Substitutions in a minibinder against a PrtN family protein

The target was a pyocin activator PrtN family protein from Roseobacteraceae.

Target sequence: MQTIFMLMGRYDARVMVPLEAVRQDFFPELSLNLLKTKTDSGEIPLVVTRLGSSQKSGRMVHVKDLADFLDEQVKKARTEARRKAA

Starting binder sequence: SAEEDDDEAFEILGEMLELGLDPEEFREVGVAAVAFMRKVIAGEDVVDEIREVIRVARKLRRRARRRGDRRKVRRLNRILRRLRRVLRRAEAAQ

Computed backbone of the complex, before any changes:
């Protein structure tokens, strides 16, 4: 099963999801401002899109980009688990 | 292995999403799936998340029974047997 179908279920088949919704689900330990900083810098390699040019413009995440990011996080978790078991 | 058990759970969630669900049911499965995935990424215990998937699958089965959808009930019976096996393995790993 593909990650994108799970996300379509979670986000009511929306193609673009507000960054705050992603934060609540996957980064509950971070404030929204900190998540913005970390995604802007590339520390968290999640692709984020602004829907306008103003400071108040919403930050959105395309569900395909979120699915790709989450797949990479699962891979990293498995690599780390195998390293610790060695 | 835990990796194999996690993959089995992901496959089961995928099968649930393919049952021909109404929008509310589709969302309920999606919410359970995201919660499960977050725990897998964190390397944390997934027992509660598997129990939630079971709760959702039982709810889907009740609805399918009321609707007279015998094929969906049979599919959900098989899904629930698989989920209970995954749950037992997750509980043993605690």
């Amino acid at each position: 099963m593909q990650t994108i179908f799970m996300l379509m279920g979670r986000y009511d088949a929306r193609v673009m999801v507000p960054l705050e919704a992603v934060r609540q689900d996957f980064f509950p330990e971070l404030s929204l401002n900190l998540l913005k900083t970390k995604t802007d810098s590339g520390e968290i390699p999640l692709v984020v899109t602004r829907l306008g040019s103003s400071q108040k413009s919403g930050r959105m995440v395309h569900v395909k980009d979120l699915a790709d990011f989450l797949d990479e996080q699962v891979k990293k978790a498995r690599t780390e688990a195998r390293r610790k078991a060695a | 292995s835990a990796e194999e058990d996690d993959d089995e759970a992901f496959e089961i969630l995928g099968e649930m999403l393919e049952l021909g669900l109404d929008p509310e049911e589709f969302r309920e499965v999606g919410v359970a799936a995201v919660a499960f995935m977050r725990k897998v990424i964190a390397g944390e215990d997934v027992v509660d998340e598997i129990r939630e998937v079971i709760r959702v699958a039982r709810k889907l089965r009740r609805r399918a029974r009321r609707r007279g959808d015998r094929r969906k009930v049979r599919r959900l019976n098989r899904i629930l047997r698989r989920l209970r096996r995954v749950l037992r393995r997750a509980e043993a790993a605690q």

All structures and binding effects described here are model predictions, not experimental findings.

The first step introduced A9M/M37L/V40A, and against the starting design this variant won on predicted affinity. In the binder's second helix, Met37 had lain against target Thr3 and Leu70, whereas Leu37 kept only Leu70. Ala40 gave up the valine's faint contact with target Val74 and Ala77, position 9 made no steady contact as either residue, and binder Arg27 lost a hydrogen bond to the backbone of target Arg10. These losses did not explain the gain. The variant became the reference, the best design so far, on which further substitutions were made.

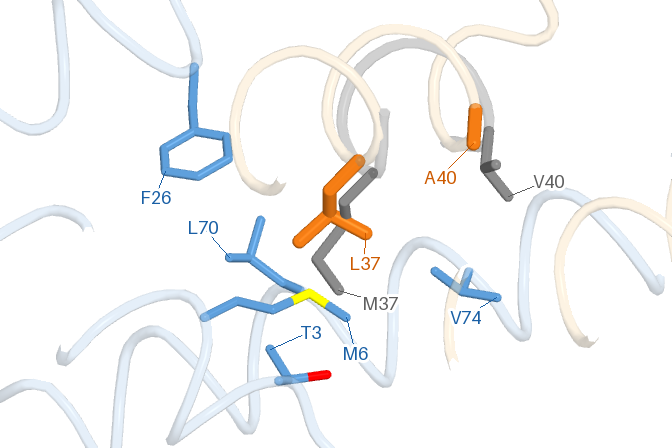
M37L and V40A near target Thr3, Leu70 and Val74, with old side chains in gray, new ones in orange and target residues in blue. Here and below, any dashes link polar atoms that lie close in one sampled model; the description keeps to bonds found in a majority of the models.

With L13F/E18V/L37A, the binder was expected to hold the target far more weakly than the reference did. No reliable bound arrangement emerged. Binder Leu13 had rested on target Met6 and Leu37 on target Leu70, while Glu18 only grazed the target. Alanine may have been too short to reach Leu70, or phenylalanine too bulky beside Met6.

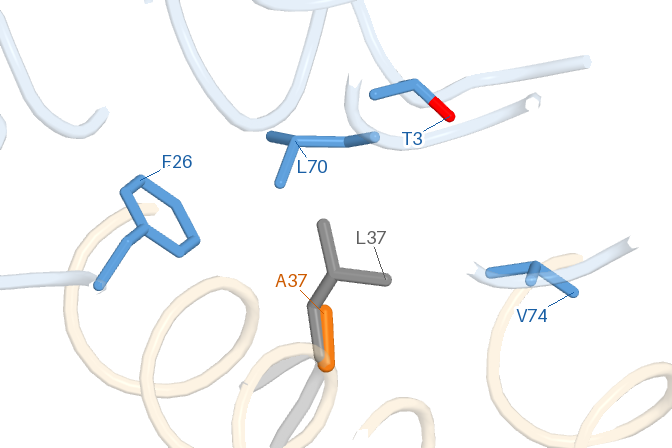
L37A with target Thr3, Phe26, Leu70 and Val74.

The binder was next changed by E18D/F36Y/L37M, and what followed for predicted binding was severe impairment, with no dependable model of the complex. Binder Glu18 had only brushed target Gln2 and Phe5, Phe36 had no steady partner, and methionine at 37 had already reached target Leu70 in the starting design. The earlier contacts therefore offered little explanation.

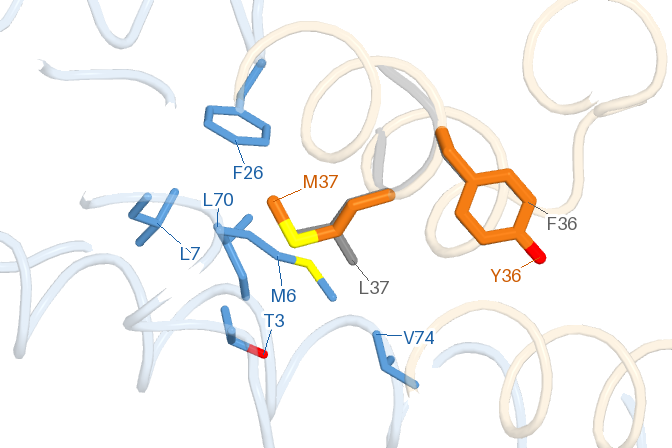
L37M and F36Y with target Thr3, Met6 and Leu70.

The binder bearing V31W/I41N greatly underperformed the reference in the predictions and could not be placed with confidence. Binder Ile41 had packed against target Leu70, Gln73 and Val74, a largely nonpolar patch that would poorly repay the cost of stripping water from asparagine. Tryptophan may also have crowded the spot where binder Val31 met target Arg10.

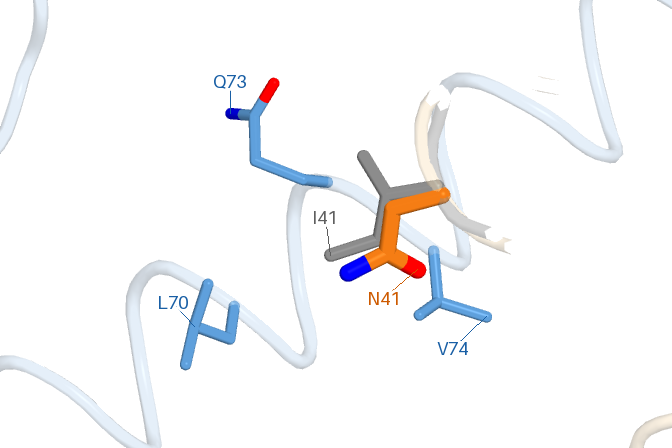
I41N with target Leu70, Gln73 and Val74.

The binder carrying D7Q/R27L/R38E was modelled as adhering far less well than the reference, and its position on the target was uncertain. The substitutions removed the charges behind the salt bridges from binder Asp7 to target Arg78 and from binder Arg27 to target Asp12, a plausible cause. They also put a shorter, acidic side chain where binder Arg38 had lain along target Phe26 and Pro28.

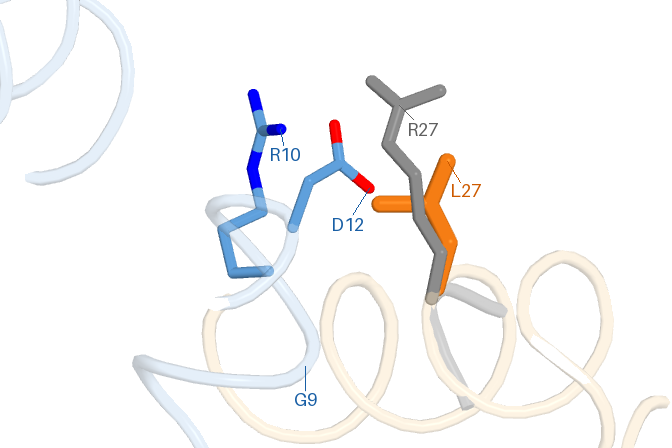
R27L with target Gly9, Arg10 and Asp12.

Predicted affinity after E18K/R38Y/I41V stood below that of the reference. Binder Lys18 settled against target Phe5, Tyr38 preserved the arginine's contacts with target Phe26 and Pro28, and Leu37 gained contact with that same phenylalanine. Val41, however, touched only target Gln73, losing Leu70 and Val74. Shortening this side chain may have cost more nonpolar packing than the other changes supplied.

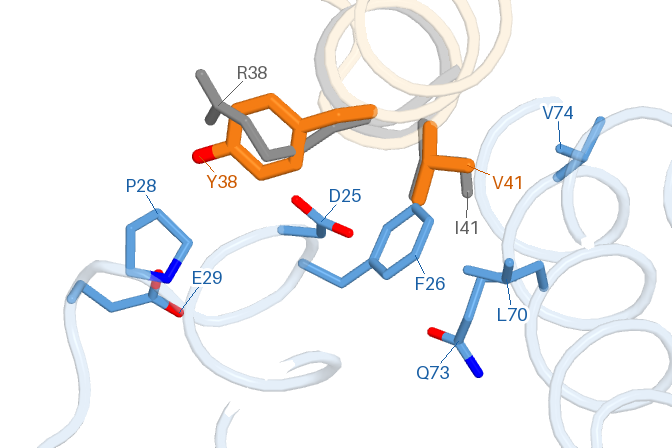
I41V and R38Y with target Phe26, Pro28, Leu70, Gln73 and Val74.

Set against the reference, the F36W/K39A variant came out ahead on computed affinity. Neither of the original second-helix residues had a steady target contact. The larger Trp36 just reached target Met6, Ala39 remained out of contact, and binder Phe10 picked up target Gln2. Fuller enclosure of Met6 may have helped, as may alanine's preference for helices, though neither was tested alone. This variant became the reference.

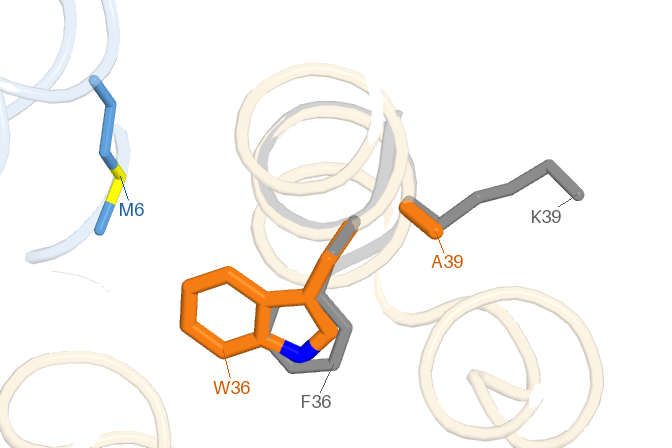
F36W and K39A with target Met6.

One would have expected the D7E/G30W variant to bind much less tightly than the new reference. The prediction gave it no settled position. Glutamate retained the charge that binder Asp7 had offered target Arg78, so suspicion fell more on binder position 30. Glycine there had lightly touched target Met6, Gly9 and Arg10, probably leaving too little room for an indole ring.

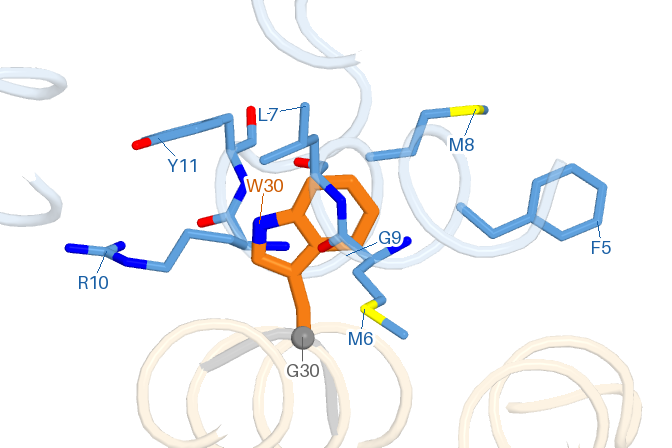
G30W with target Met6, Gly9 and Arg10.

The next step, F26S/R27E/I41M, sharply impaired predicted binding and left the complex poorly defined. Serine removed the binder ring that had covered target Met8 and Gly9, and flexible methionine replaced the branched isoleucine against target Leu70, Gln73 and Val74. Glu27 reversed the charge that had paired with target Asp12. Repulsion there could have contributed, although target Arg10 was also near.

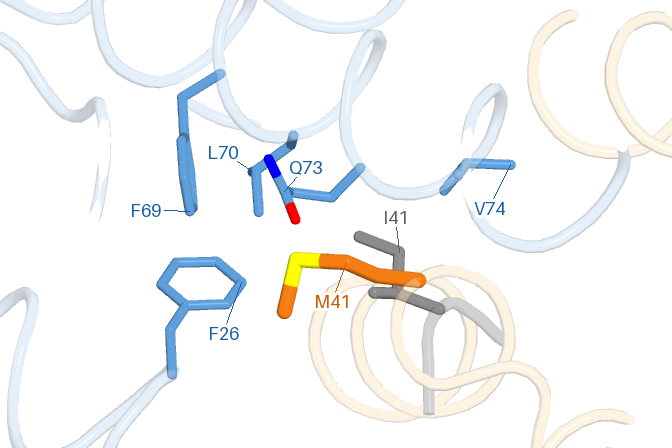
I41M with target Leu70, Gln73 and Val74.

The binder bearing E3R/F10W fell far short of the reference in computed binding, with no convincing fit to the target. Glu3, early in the binder's first helix, had formed salt bridges with target Arg78 and Arg82, so arginine presumably turned attraction into repulsion. Tryptophan may also have overfilled the space that binder Phe10 occupied against target Gln2 and Met6.

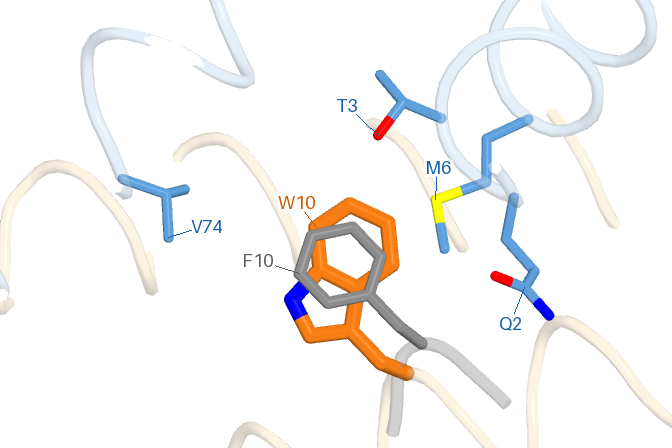
F10W with target Gln2, Thr3 and Met6.

With D6E/F26L/R27K, the binder was predicted to stick to the target better than the reference. Binder Asp6 had scarcely reached target Arg78, but glutamate, one methylene longer, formed a salt bridge with it. Lys27 kept the salt bridge to target Asp12 and added packing against target Arg10, despite their like charges. Leu26 lost target Met8 and only skimmed Gly9. The new ion pair and the lysine's packing plausibly outweighed that loss, and all three substitutions passed into the reference.

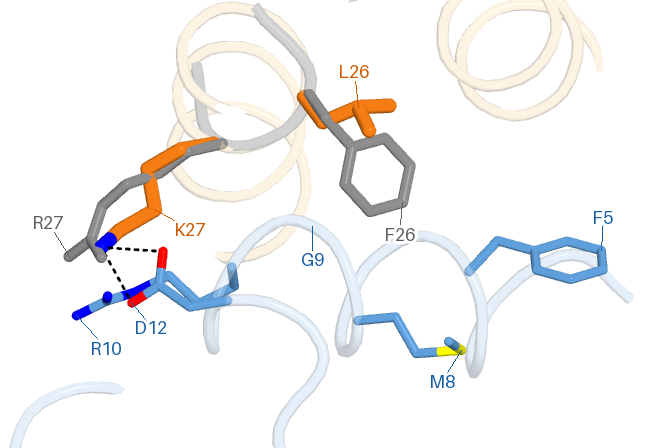
R27K and F26L with target Met8, Gly9, Arg10 and Asp12.

After L13E/G14M, modelled affinity lay below that of the reference. Binder Met14 packed against target Gln2 and Phe5, where glycine had barely reached Gln2, and binder Arg38 gained target Pro28, while Lys27 lost its packing on target Arg10. Glu13 still touched target Met6, but placing a carboxylate against that nonpolar side chain probably carried a desolvation cost.

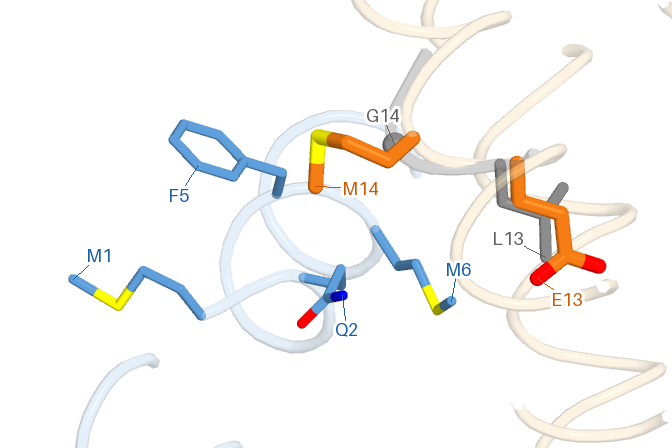
G14M and L13E with target Gln2, Phe5 and Met6.

In comparison with the reference, the L13M/G30R variant lost heavily on predicted affinity. No trustworthy complex was obtained. Methionine preserved the nonpolar character of binder Leu13 beside target Met6. Arginine at binder position 30 seemed the likelier difficulty, since it brought bulk to a close approach between the chains and positive charge near target Arg10.

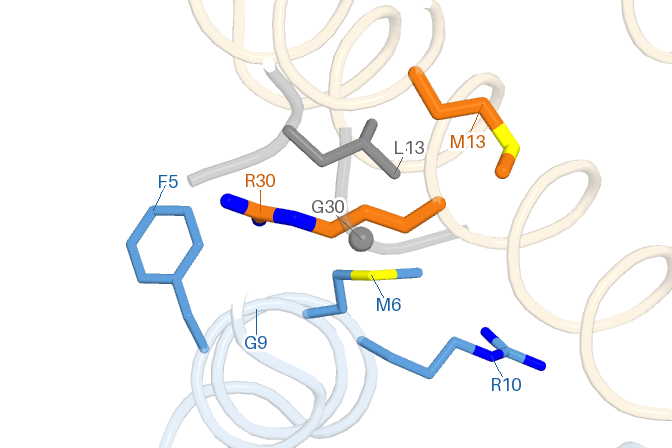
G30R and L13M with target Met6, Gly9 and Arg10.

The F10Q/G30A variant was expected to bind far more weakly than the reference, and its placement was unresolved. Glutamine replaced the binder's aromatic contact with target Met6 by a polar amide. Even alanine's methyl group may have been too much at binder position 30, although the loss of Phe10 could have accounted for the result by itself.

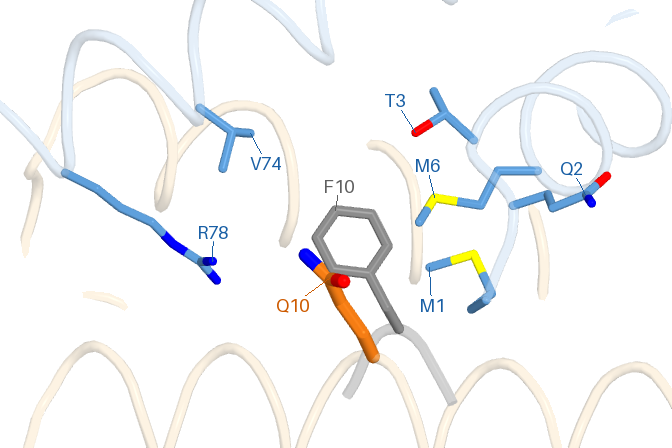
F10Q with target Gln2, Thr3 and Met6.

Changing the binder by D7Y/V34Y/R38D brought a large decline in computed binding and no credible docked structure. Tyr7 could not reproduce the salt bridge to target Arg78, and Asp38 lacked the long side chain that had rested on target Phe26. Binder Val34 had fitted among target Arg10, Asp25 and Phe26, where tyrosine was probably too large.

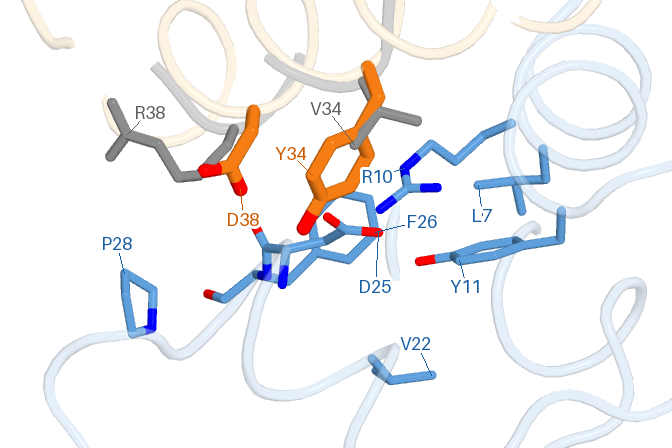
V34Y and R38D with target Arg10, Asp25, Phe26 and Pro28.

The binder bearing E18Q/V31R underperformed the reference in predicted binding. Binder Gln18 made a faint new contact with target Phe5, and Arg38 again gained target Pro28. Arg31 packed on target Arg10 as valine had, but set a like charge beside it. Binder Lys27 meanwhile lost its packing against target Arg10 and Asp12, though its salt bridge survived. Repulsion and displacement of the lysine offered a reasonable explanation.

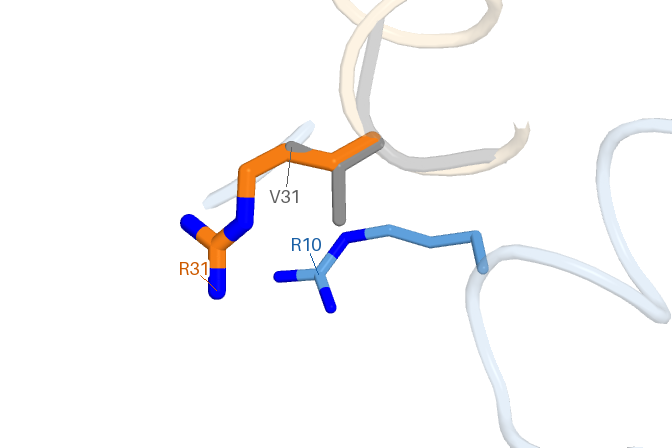
V31R with target Arg10.

With F10Y/K27R/V34Y, the binder was predicted to hold on far less well than the reference, and the model found no secure arrangement. Arginine at binder position 27 had paired with target Asp12 in earlier references, making it an unlikely cause. Tyr10 added a hydroxyl to the ring beside target Met6, and Tyr34 again put a large ring among target Arg10, Asp25 and Phe26. Crowding at 34 fitted both variants that carried this tyrosine.

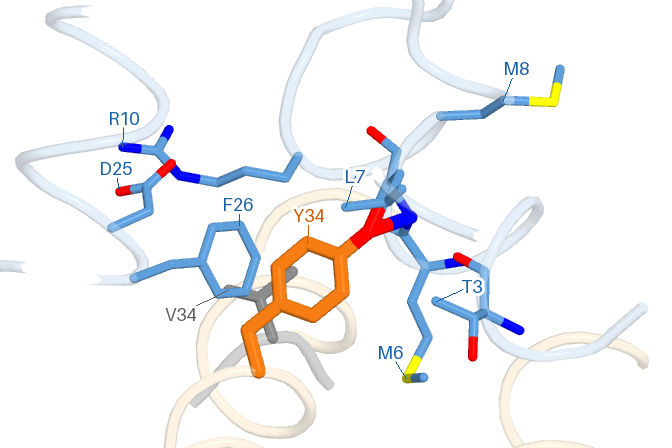
V34Y with target Arg10, Asp25 and Phe26.

The best design overall was thus the reference established by D6E/F26L/R27K, which also carried A9M/M37L/V40A and F36W/K39A. Its predicted binding was far better than that of the starting design, and its interface was modelled with confidence.

Final binder sequence: SAEEDEDEMFEILGEMLELGLDPEELKEVGVAAVAWLRAAIAGEDVVDEIREVIRVARKLRRRARRRGDRRKVRRLNRILRRLRRVLRRAEAAQ

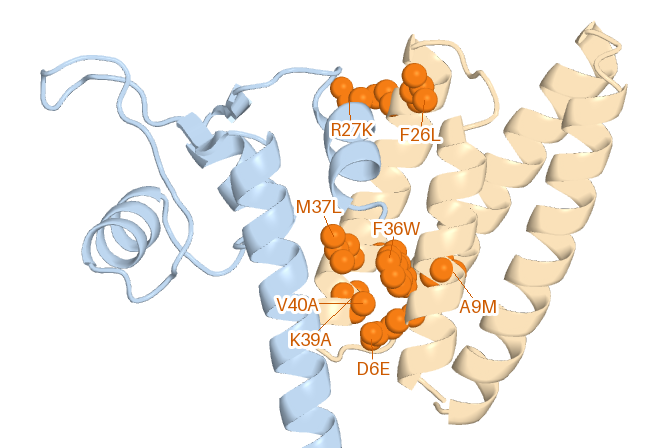
The final complex, with the target in pale blue, the binder in pale orange and side chains that differ from the start as orange spheres.

The predictions favored a nonpolar core flanked by matched charges, although substitutions always came in groups and each position's role remained an inference. On the binder's first helix, acidic Glu3, Glu6 and Asp7 met target Arg78, with Glu3 also reaching Arg82. Binder Phe10, Leu13 and Leu17, together with Ala33 of the second helix, surrounded target Met6, and Leu17 also covered target Phe5. Along the second helix, the favored pattern was a positive residue at 27 for target Asp12, glycine at 30, and compact valines at 31 and 34 against target Arg10, the latter also meeting Asp25 and Phe26. Binder Leu37 and Ile41 supplied aliphatic packing around target Leu70, with Ile41 extending to Gln73 and Val74, and the long Arg38 lay on target Phe26.

The predictions disfavored variants with any side chain at binder position 30, large residues at 31 or 34, polar groups at 10 or 13, or a shorter or polar residue at 41, as well as those that removed or reversed the charges at 3, 7 and 27. Even some conservative exchanges appeared in much poorer variants, and added peripheral contacts did not by themselves ensure better predicted binding.